# Interface substitutions in a minibinder against a Francisella winged helix-turn-helix protein

The target is a winged helix-turn-helix domain-containing protein from Francisella, or possibly one domain of it: MNDHKVILDNQEIHLSKKEISILSYLVRHSGKLVMQNAILHEVWGDCYGDEVQYLRVYIGQLRKKFSACKKQPLIVTENAIGHRFIPAD

The starting design is a minibinder of 91 residues: SLFNLPSSGIQIIIYIGDGKYLVKANVRFDPKKKEVTHEFDFYDKNGEELFGTDPETVSVSPNVTEKDILKILRKRAEKLAKAYDKIEAQQ

Backbone model:
């Protein structure tokens, strides 16, 4: 079982192993833009192109899961550059 | 046509895998920059939302046609569907 529980505003959210890896990296750099290539290398190591599509899917899934708990976005994207975790207070 | 769109763009429906996925593509074209911006929302055969993408911008040739743009969108949506299939197969 690779699902993990994450607590957000006293709510449990179940995340896959890759979702946790991506989120953890963004949270570690909370408030700062994390370059797409940096995320790819942190989570997948050596990348050959397909992993960009995986990242896009995972970010979309994370947003869908967070929107169930929060109206404001927790992950902000700068198109073709990277992503940023915005902490809720 | 795509070339006379309002600033909000238009929505295009793309069916993938004989209806395994329905993809709603929101598409905008900037004729000055020769750029197409799109975002996708993926749904399964039962209408359940699977995931959505951020806006992505693609440079196009000065001579791009509407047919060319639709082909680009389908190819890009198919790549995401393939990635989604692989992700779901691992869970």
């Amino acid at each position: 079982m690779n699902d993990h529980k994450v607590i957000l505003d006293n709510q449990e959210i179940h995340l896959s192993k890759k979702e946790i890896s991506i989120l953890s990296y963004l949270v570690r750099h909370s408030g700062k833009l994390v370059m797409q290539n940096a995320i790819l290398h942190e989570v997948w190591g050596d990348c050959y192109g397909d992993e960009v599509q995986y990242l896009r899917v995972y970010i979309g899934q994370l947003r869908k899961k967070f929107s169930a708990c929060k109206k404001q976005p927790l992950i902000v994207t700068e198109n073709a550059i990277g992503h940023r975790f915005i902490p809720a207070d | 046509s795509l070339f006379n769109l309002p600033s909000s763009g238009i929505q295009i429906i793309i069916y993938i895998g004989d209806g395994k996925y329905l993809v709603k593509a929101n598409v905008r074209f900037d004729p000055k920059k020769k750029e197409v911006t799109h975002e996708f929302d993926f749904y399964d055969k039962n209408g359940e939302e699977l995931f959505g993408t951020d806006p992505e911008t693609v440079s196009v040739s000065p001579n791009v046609t509407e047919k060319d743009i639709l082909k680009i969108l389908r190819k890009r949506a198919e790549k995401l569907a393939k990635a989604y299939d692989k992700i779901e197969a691992q869970q």

The site is largely helical. Target Tyr54, Val57, Tyr58 and Gly60 offer nonpolar surface among the polar Gln53 and Gln61 and the basic Arg56, Arg63 and Lys64, while target Thr77 and Asn79 extend the site onto a strand and a loop. The binder meets it with its helix, its fourth and fifth strands and nearby loops. All structures and binding outcomes described here are computed, and none comes from an experiment. Each round makes substitutions in the best binder so far, called the parent, and is judged against it.

(1) The helix substitution p.Leu80Pro comes out far behind in the prediction. Leu80 rests against target Arg56, whereas the proline variant has no reliable docked position. Lost leucine packing and a disturbed helix are both plausible causes, since proline is shorter and cannot donate a backbone hydrogen bond.

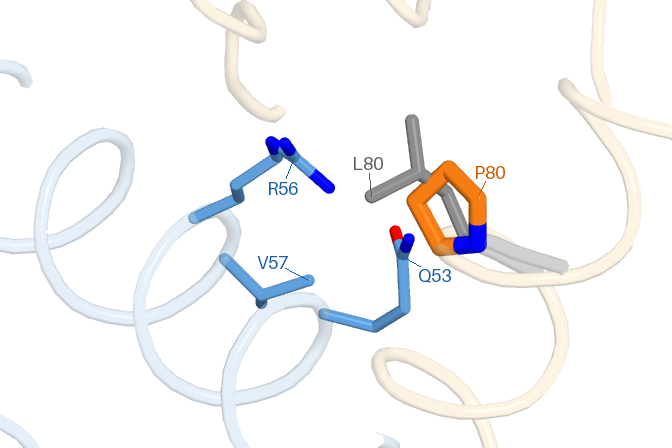
The substitution p.Leu80Pro near target Gln53, Arg56 and Val57, with the old side chain gray, the new one orange and target residues blue. Here and below, any dashes link polar atoms that lie close in one sampled model; the text goes by what most predictions agree on, which may be fewer bonds.

(2) With p.Glu49Arg/p.Glu56Arg, the binder is predicted to bind far more weakly. In the parent, loop residue Glu49 lies against target Lys64, and Glu56 on the fifth strand forms a salt bridge with target Arg56. The variant yields no convincing complex, perhaps because both new side chains bring positive charge to basic partners.

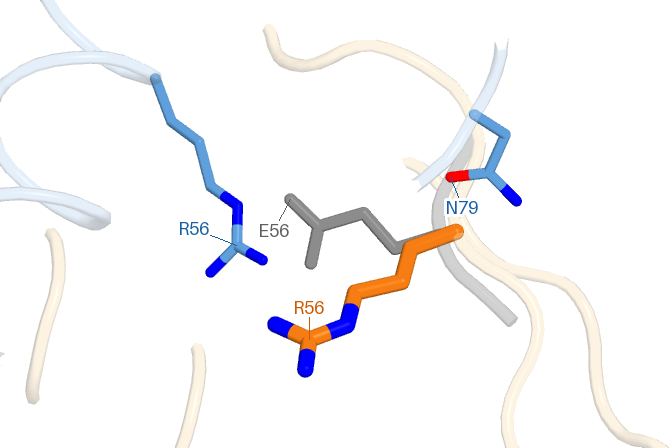
The substitution p.Glu56Arg, overlaid on the parent's pose, with target Arg56 and Asn79.

(3) The pair p.Phe51Ala/p.Ile87Lys is predicted to be severely damaging. Phe51, on the fourth strand, covers target Val57, Gly60 and Gln61, and helical Ile87 sits against target Tyr54, Val57 and Tyr58. Removing a ring while adding a charge probably spoils this mostly nonpolar patch, and the variant cannot be placed with confidence.

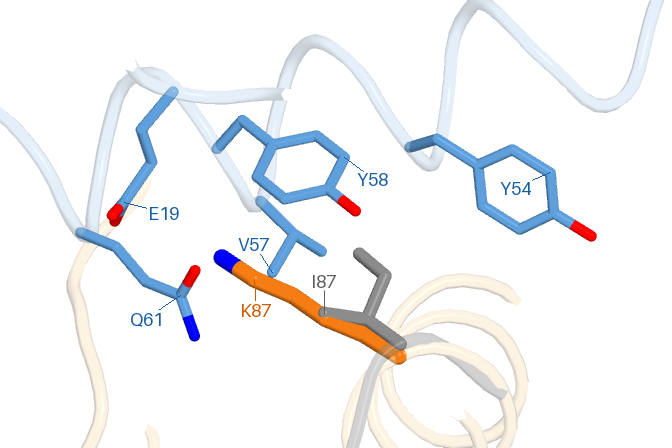
The substitution p.Ile87Lys, overlaid on the parent's pose, with target Tyr54, Val57 and Tyr58.

(4) The variant p.Glu56Val/p.Lys79Gln comes out behind in the prediction. Valine gives up the salt bridge and only grazes target Arg56 and Asn79, while helix position 79 brushes target Gln53 as either lysine or glutamine. The lost charge pair is the likelier cause, although neither substitution is tested alone.

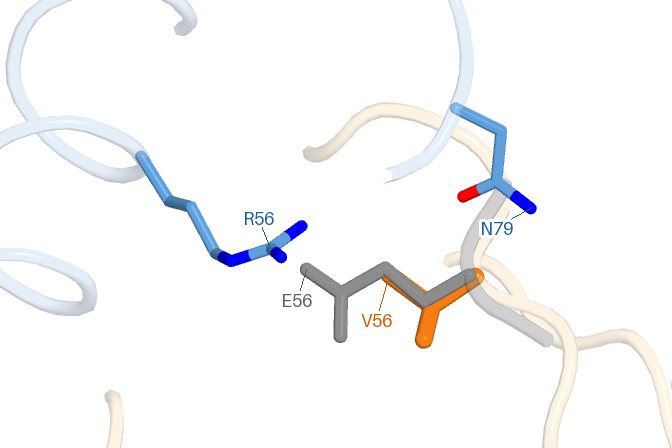
The substitution p.Glu56Val beside target Arg56 and Asn79.

(5) Much weaker binding is predicted for p.Phe51Val/p.Ile87Tyr. The parent's residues both touch target Val57, but the variant has no dependable binding mode. Both replacements retain nonpolar surface, so shape may be at issue: valine reaches less far than phenylalanine, and tyrosine needs more room than isoleucine.

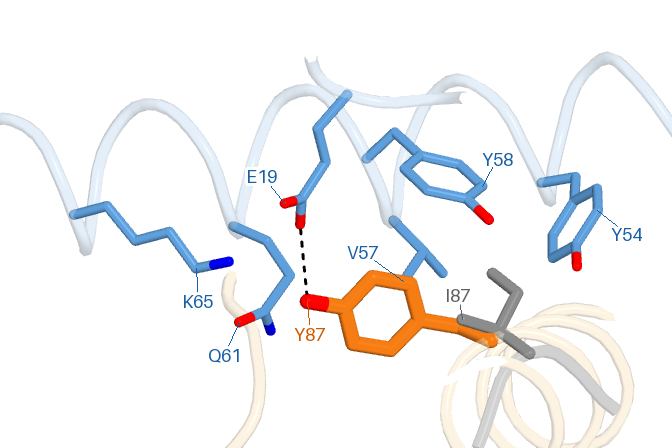
The substitution p.Ile87Tyr among target Tyr54, Val57, Tyr58 and Gln61.

(6) The prediction puts p.Phe51Gln/p.Thr57Asn far behind the parent. Binder Thr57, on the fifth strand, scarcely reaches target Asn79, so suspicion falls mainly on trading the Phe51 ring for a polar amide against the target helix. No trustworthy complex is available to confirm this.

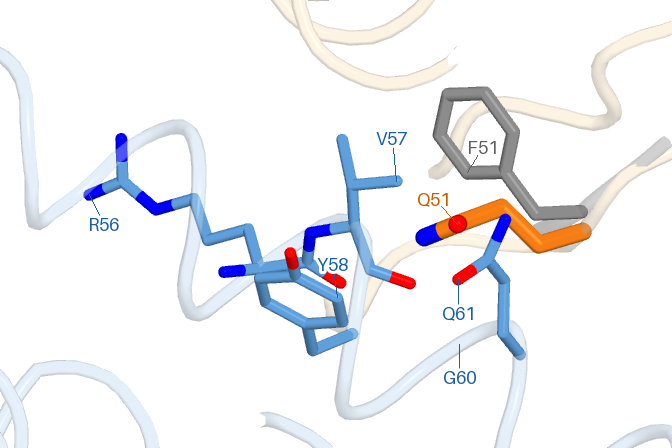
The substitution p.Phe51Gln, overlaid on the parent's pose, with target Val57, Gly60 and Gln61.

(7) With p.Lys86Phe, the binder is predicted to bind more tightly. This helix position lies against target Tyr54 both before and after. A rigid aromatic ring probably complements the tyrosine better than a flexible, charged chain does. The variant becomes the parent.

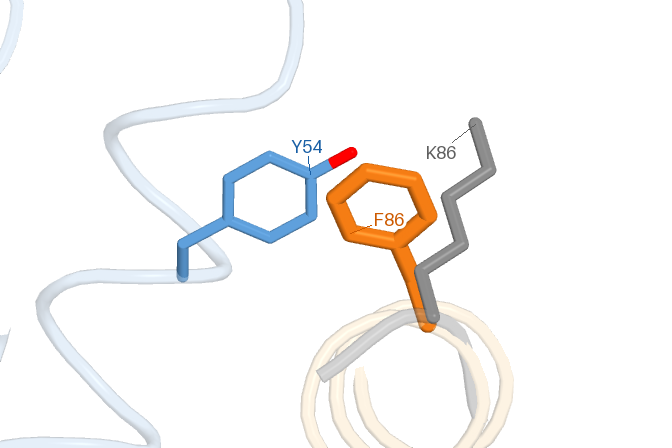
The substitution p.Lys86Phe beside target Tyr54.

(8) The pair p.Pro55Val/p.Ala83Leu falls far behind in the prediction. The backbone of loop residue Pro55 hydrogen-bonds to target Asn79, and helical Ala83 fits against target Gln53 and Tyr54. The variant's placement is uncertain; valine may loosen the loop, leucine may crowd the target, or both.

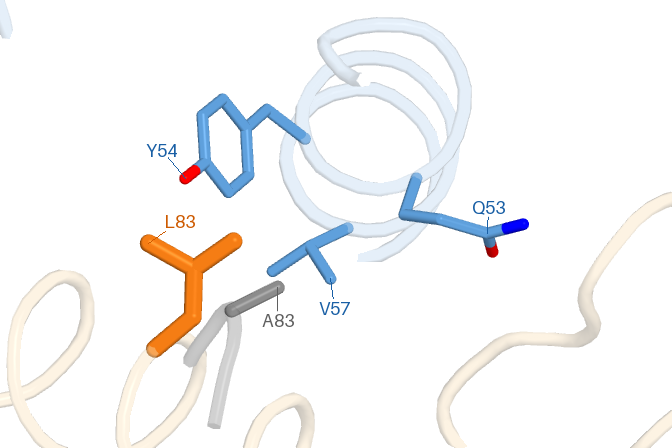
The substitution p.Ala83Leu near target Gln53, Tyr54 and Val57.

(9) Repeated on the Phe86 parent, p.Leu80Pro is predicted to be strongly damaging. Packing against target Arg56 gives way to glancing contact with target Gln53 and Val57. Binder Lys79 settles against target Gln53, but binder Glu88 loses a hydrogen bond to target Gln61. The proline appears to leave a gap that nothing here adequately fills.

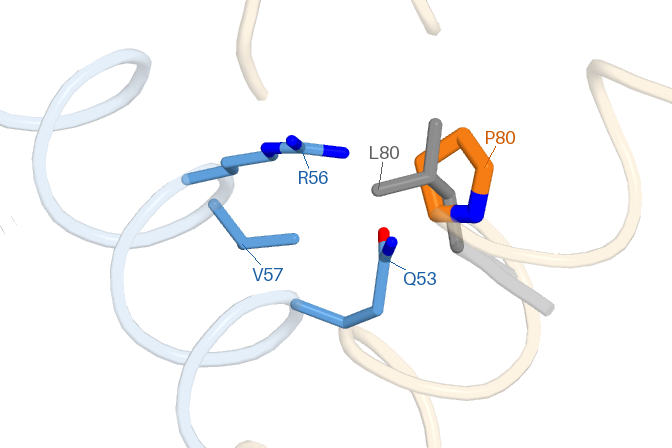
The substitution p.Leu80Pro with target Gln53, Arg56 and Val57.

(10) The variant p.Phe51Leu/p.Leu80Glu is predicted to bind much more weakly. Glutamate at position 80 might in principle pair with target Arg56, yet no credible complex emerges. Reduced nonpolar coverage of the target helix at both positions is a reasonable explanation.

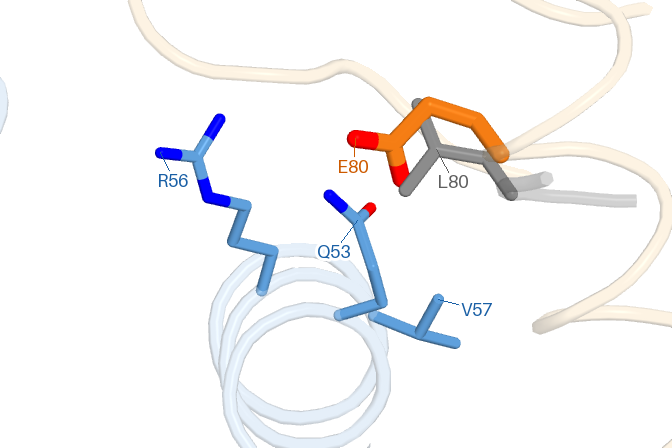
The substitution p.Leu80Glu near target Gln53, Arg56 and Val57.

(11) The charge reversal p.Glu49Lys is predicted to be tolerated, finishing about level with the parent, which is retained. Packing against target Lys64 is replaced by a backbone hydrogen bond to the same residue. Position 49 thus seems not to need an acid, which points tentatively to position 56 as the larger problem in round 2.

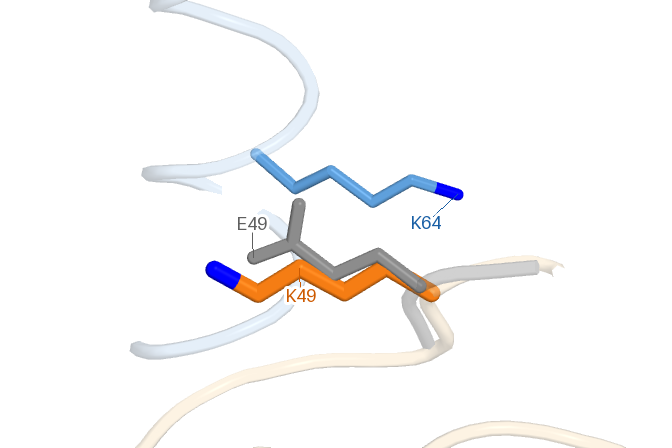
The substitution p.Glu49Lys beside target Lys64.

(12) On its own, p.Phe86Leu comes out far behind in the prediction. The ring that meets target Tyr54 is gone, and the binder no longer docks convincingly. Hydrophobicity alone seems insufficient here, though the contacts do not explain why the original lysine supports a defined complex and leucine does not.

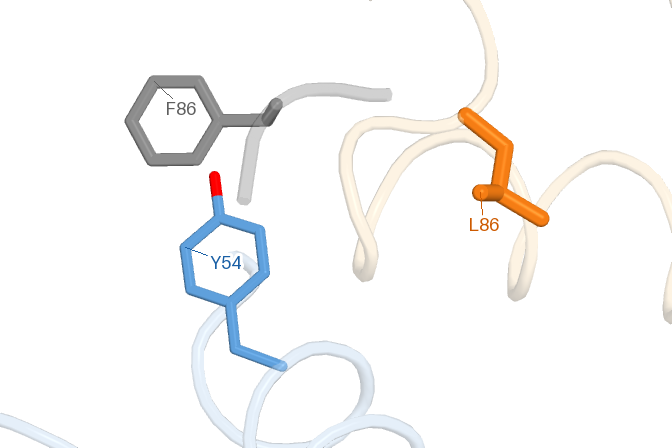
The substitution p.Phe86Leu, overlaid on the parent's pose, with target Tyr54.

(13) A large loss in binding is predicted for p.Glu49Arg/p.Tyr84Leu. The parent's Glu49 touches target Lys64 and its helical Tyr84 leans on target Val57; the variant's arrangement is unresolved. Because position 49 accepts lysine, removal of the tyrosine is the more probable cause, but arginine is never tested alone.

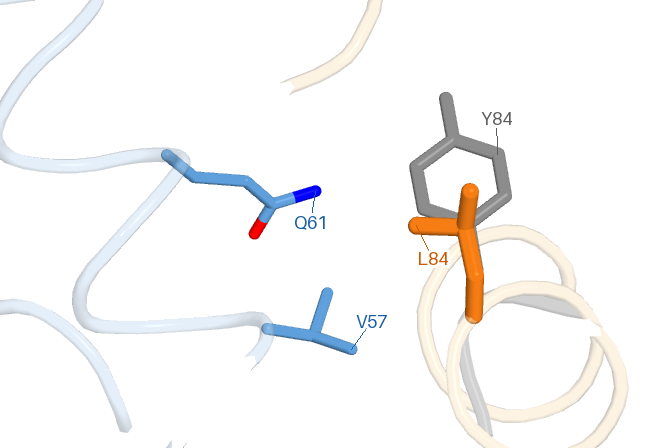
The substitution p.Tyr84Leu, overlaid on the parent's pose, with target Val57 and Gln61.

(14) With p.Ile12Thr/p.Glu49Gln, the binder is predicted to bind more weakly. Gln49 keeps only marginal contact with target Lys64, and position 12, on the first strand, has no persistent target contact in either form. The cost could reflect looser loop packing or an effect of polar threonine on the binder's fold.

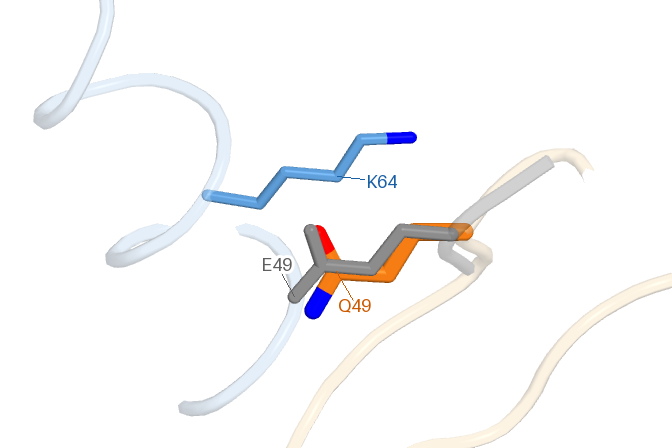
The substitution p.Glu49Gln beside target Lys64.

(15) The substitution p.Ala83Tyr is predicted to be highly damaging. Alanine's methyl group nestles against target Gln53 and Tyr54, and with tyrosine no well-defined complex forms. Together with round 8, this suggests that the helices approach too closely here for a bulky side chain.

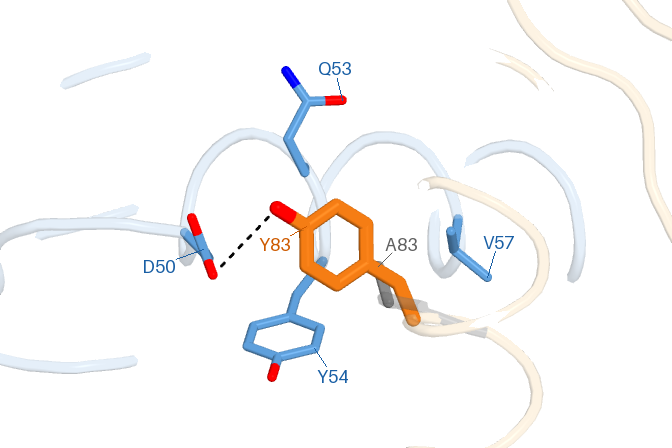
The substitution p.Ala83Tyr among target Asp50, Gln53, Tyr54 and Val57.

(16) The loop substitutions p.Glu49Ile/p.Asp54Pro come out behind in the prediction. Asp54 forms a salt bridge with target Arg63 and a hydrogen bond with target Thr77, whereas proline merely rests on that threonine. Ile49 keeps the packing against target Lys64 and adds a backbone hydrogen bond to it, and binder Thr57 gains one to target Asn79. These additions apparently fail to repay the loss of the carboxylate.

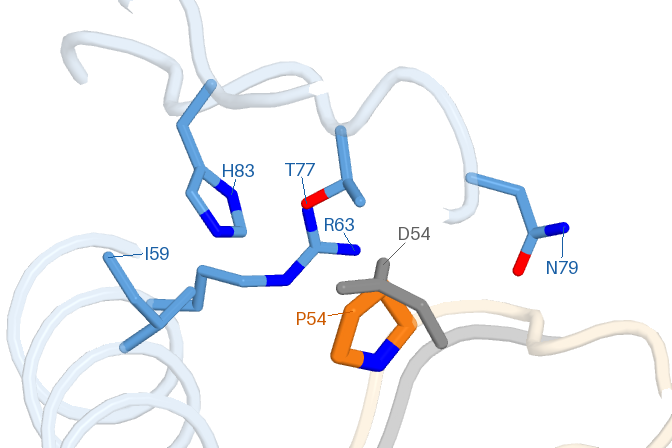
The substitution p.Asp54Pro near target Arg63, Thr77 and Asn79.

(17) The combination p.Thr53Ile/p.Leu80Pro is predicted to be advantageous, and both substitutions are carried forward. Thr53, on the fourth strand, has no lasting target contact, but isoleucine lies against target Arg56 and Val57. Pro80 again only skims the target, with the same gain at binder Lys79 and loss at binder Glu88 as in round 9. That variant differs from this one only at position 53, so the recovery belongs to Ile53, which plausibly replaces the packing of Leu80. Whether proline itself offers anything in this setting is untested.

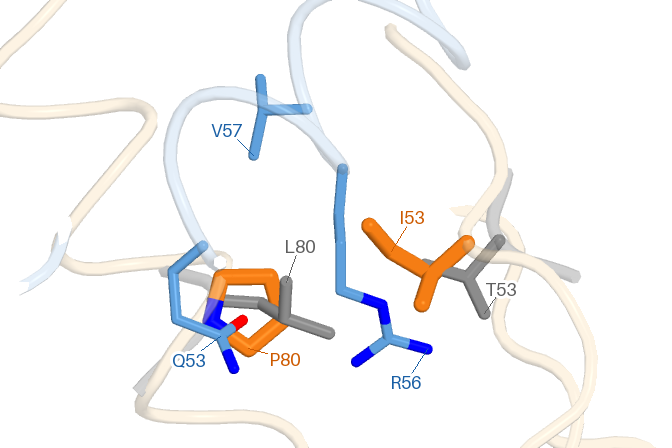
The substitutions p.Thr53Ile/p.Leu80Pro with target Gln53, Arg56 and Val57.

(18) Far weaker binding is predicted for p.Asp54Pro/p.Phe86Lys. Proline touches target Arg63 and Thr77 but forfeits the salt bridge and hydrogen bond to them, along with a backbone hydrogen bond to target Arg56. Lys86 still meets target Tyr54. Elsewhere, binder Ile53 parts from target Val57, and binder Arg76 approaches the like-charged target Arg56. Rounds 7 and 16 suggest that both substitutions contribute.

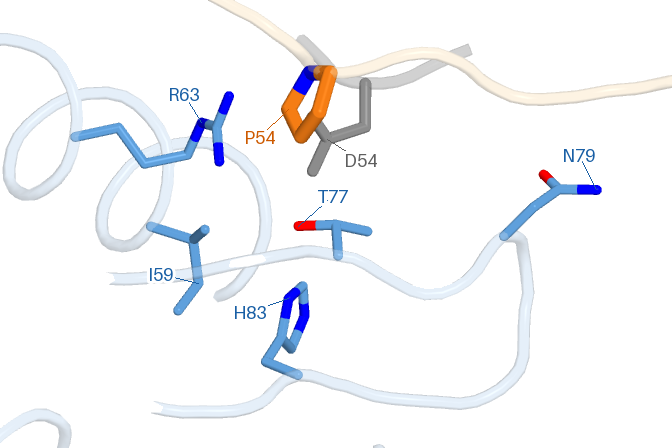
The substitution p.Asp54Pro with target Arg63, Thr77 and His83.

(19) In the first strand, p.Ile12Val/p.Ile13Pro comes out ahead in the prediction, and both substitutions are kept. Neither position makes sustained contact with the target before or after, so the contacts do not explain the gain. An indirect effect through the binder's fold is possible.

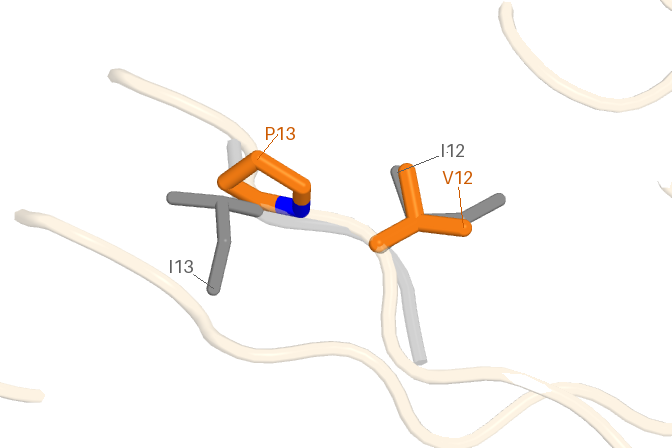
The substitutions p.Ile12Val/p.Ile13Pro, with no target residue close enough to be drawn.

The best design overall carries p.Ile12Val/p.Ile13Pro/p.Thr53Ile/p.Leu80Pro/p.Lys86Phe. It comes out far ahead of the starting design in the prediction, and its interface is modelled with confidence.

Its sequence is: SLFNLPSSGIQVPIYIGDGKYLVKANVRFDPKKKEVTHEFDFYDKNGEELFGIDPETVSVSPNVTEKDILKILRKRAEKPAKAYDFIEAQQ

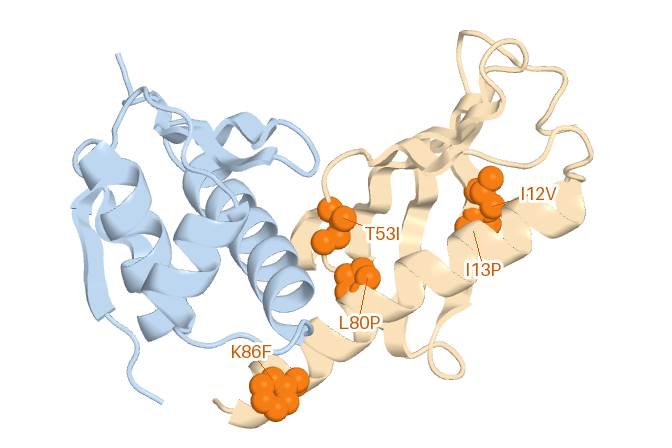
The whole final complex, with the target pale blue, the binder pale orange and side chains that differ from the start as orange spheres.

Against this target, the predictions favor closely fitted nonpolar coverage of the exposed helix. Binder Phe51, Ile53, Tyr84 and Ile87 surround target Val57, while target Tyr54 is best met by an aromatic ring at binder position 86 and a small residue at 83. The evidence is most direct for binder Ile53, Ala83 and Phe86, since the other positions change only in pairs. The predictions also favor keeping the binder's acids, Asp54 facing target Arg63 and Thr77, and Glu56 facing target Arg56, again on the evidence of paired substitutions. Binder position 49 is more permissive and accepts lysine.

The changes they disfavor in the binder are bulk at 83, leucine at 86, loss of either salt bridge, and proline at 80 without compensating packing such as that of Ile53. Every variant that removes the ring at 51 or 84, or puts charge or extra bulk at 87, also falls far behind in the prediction.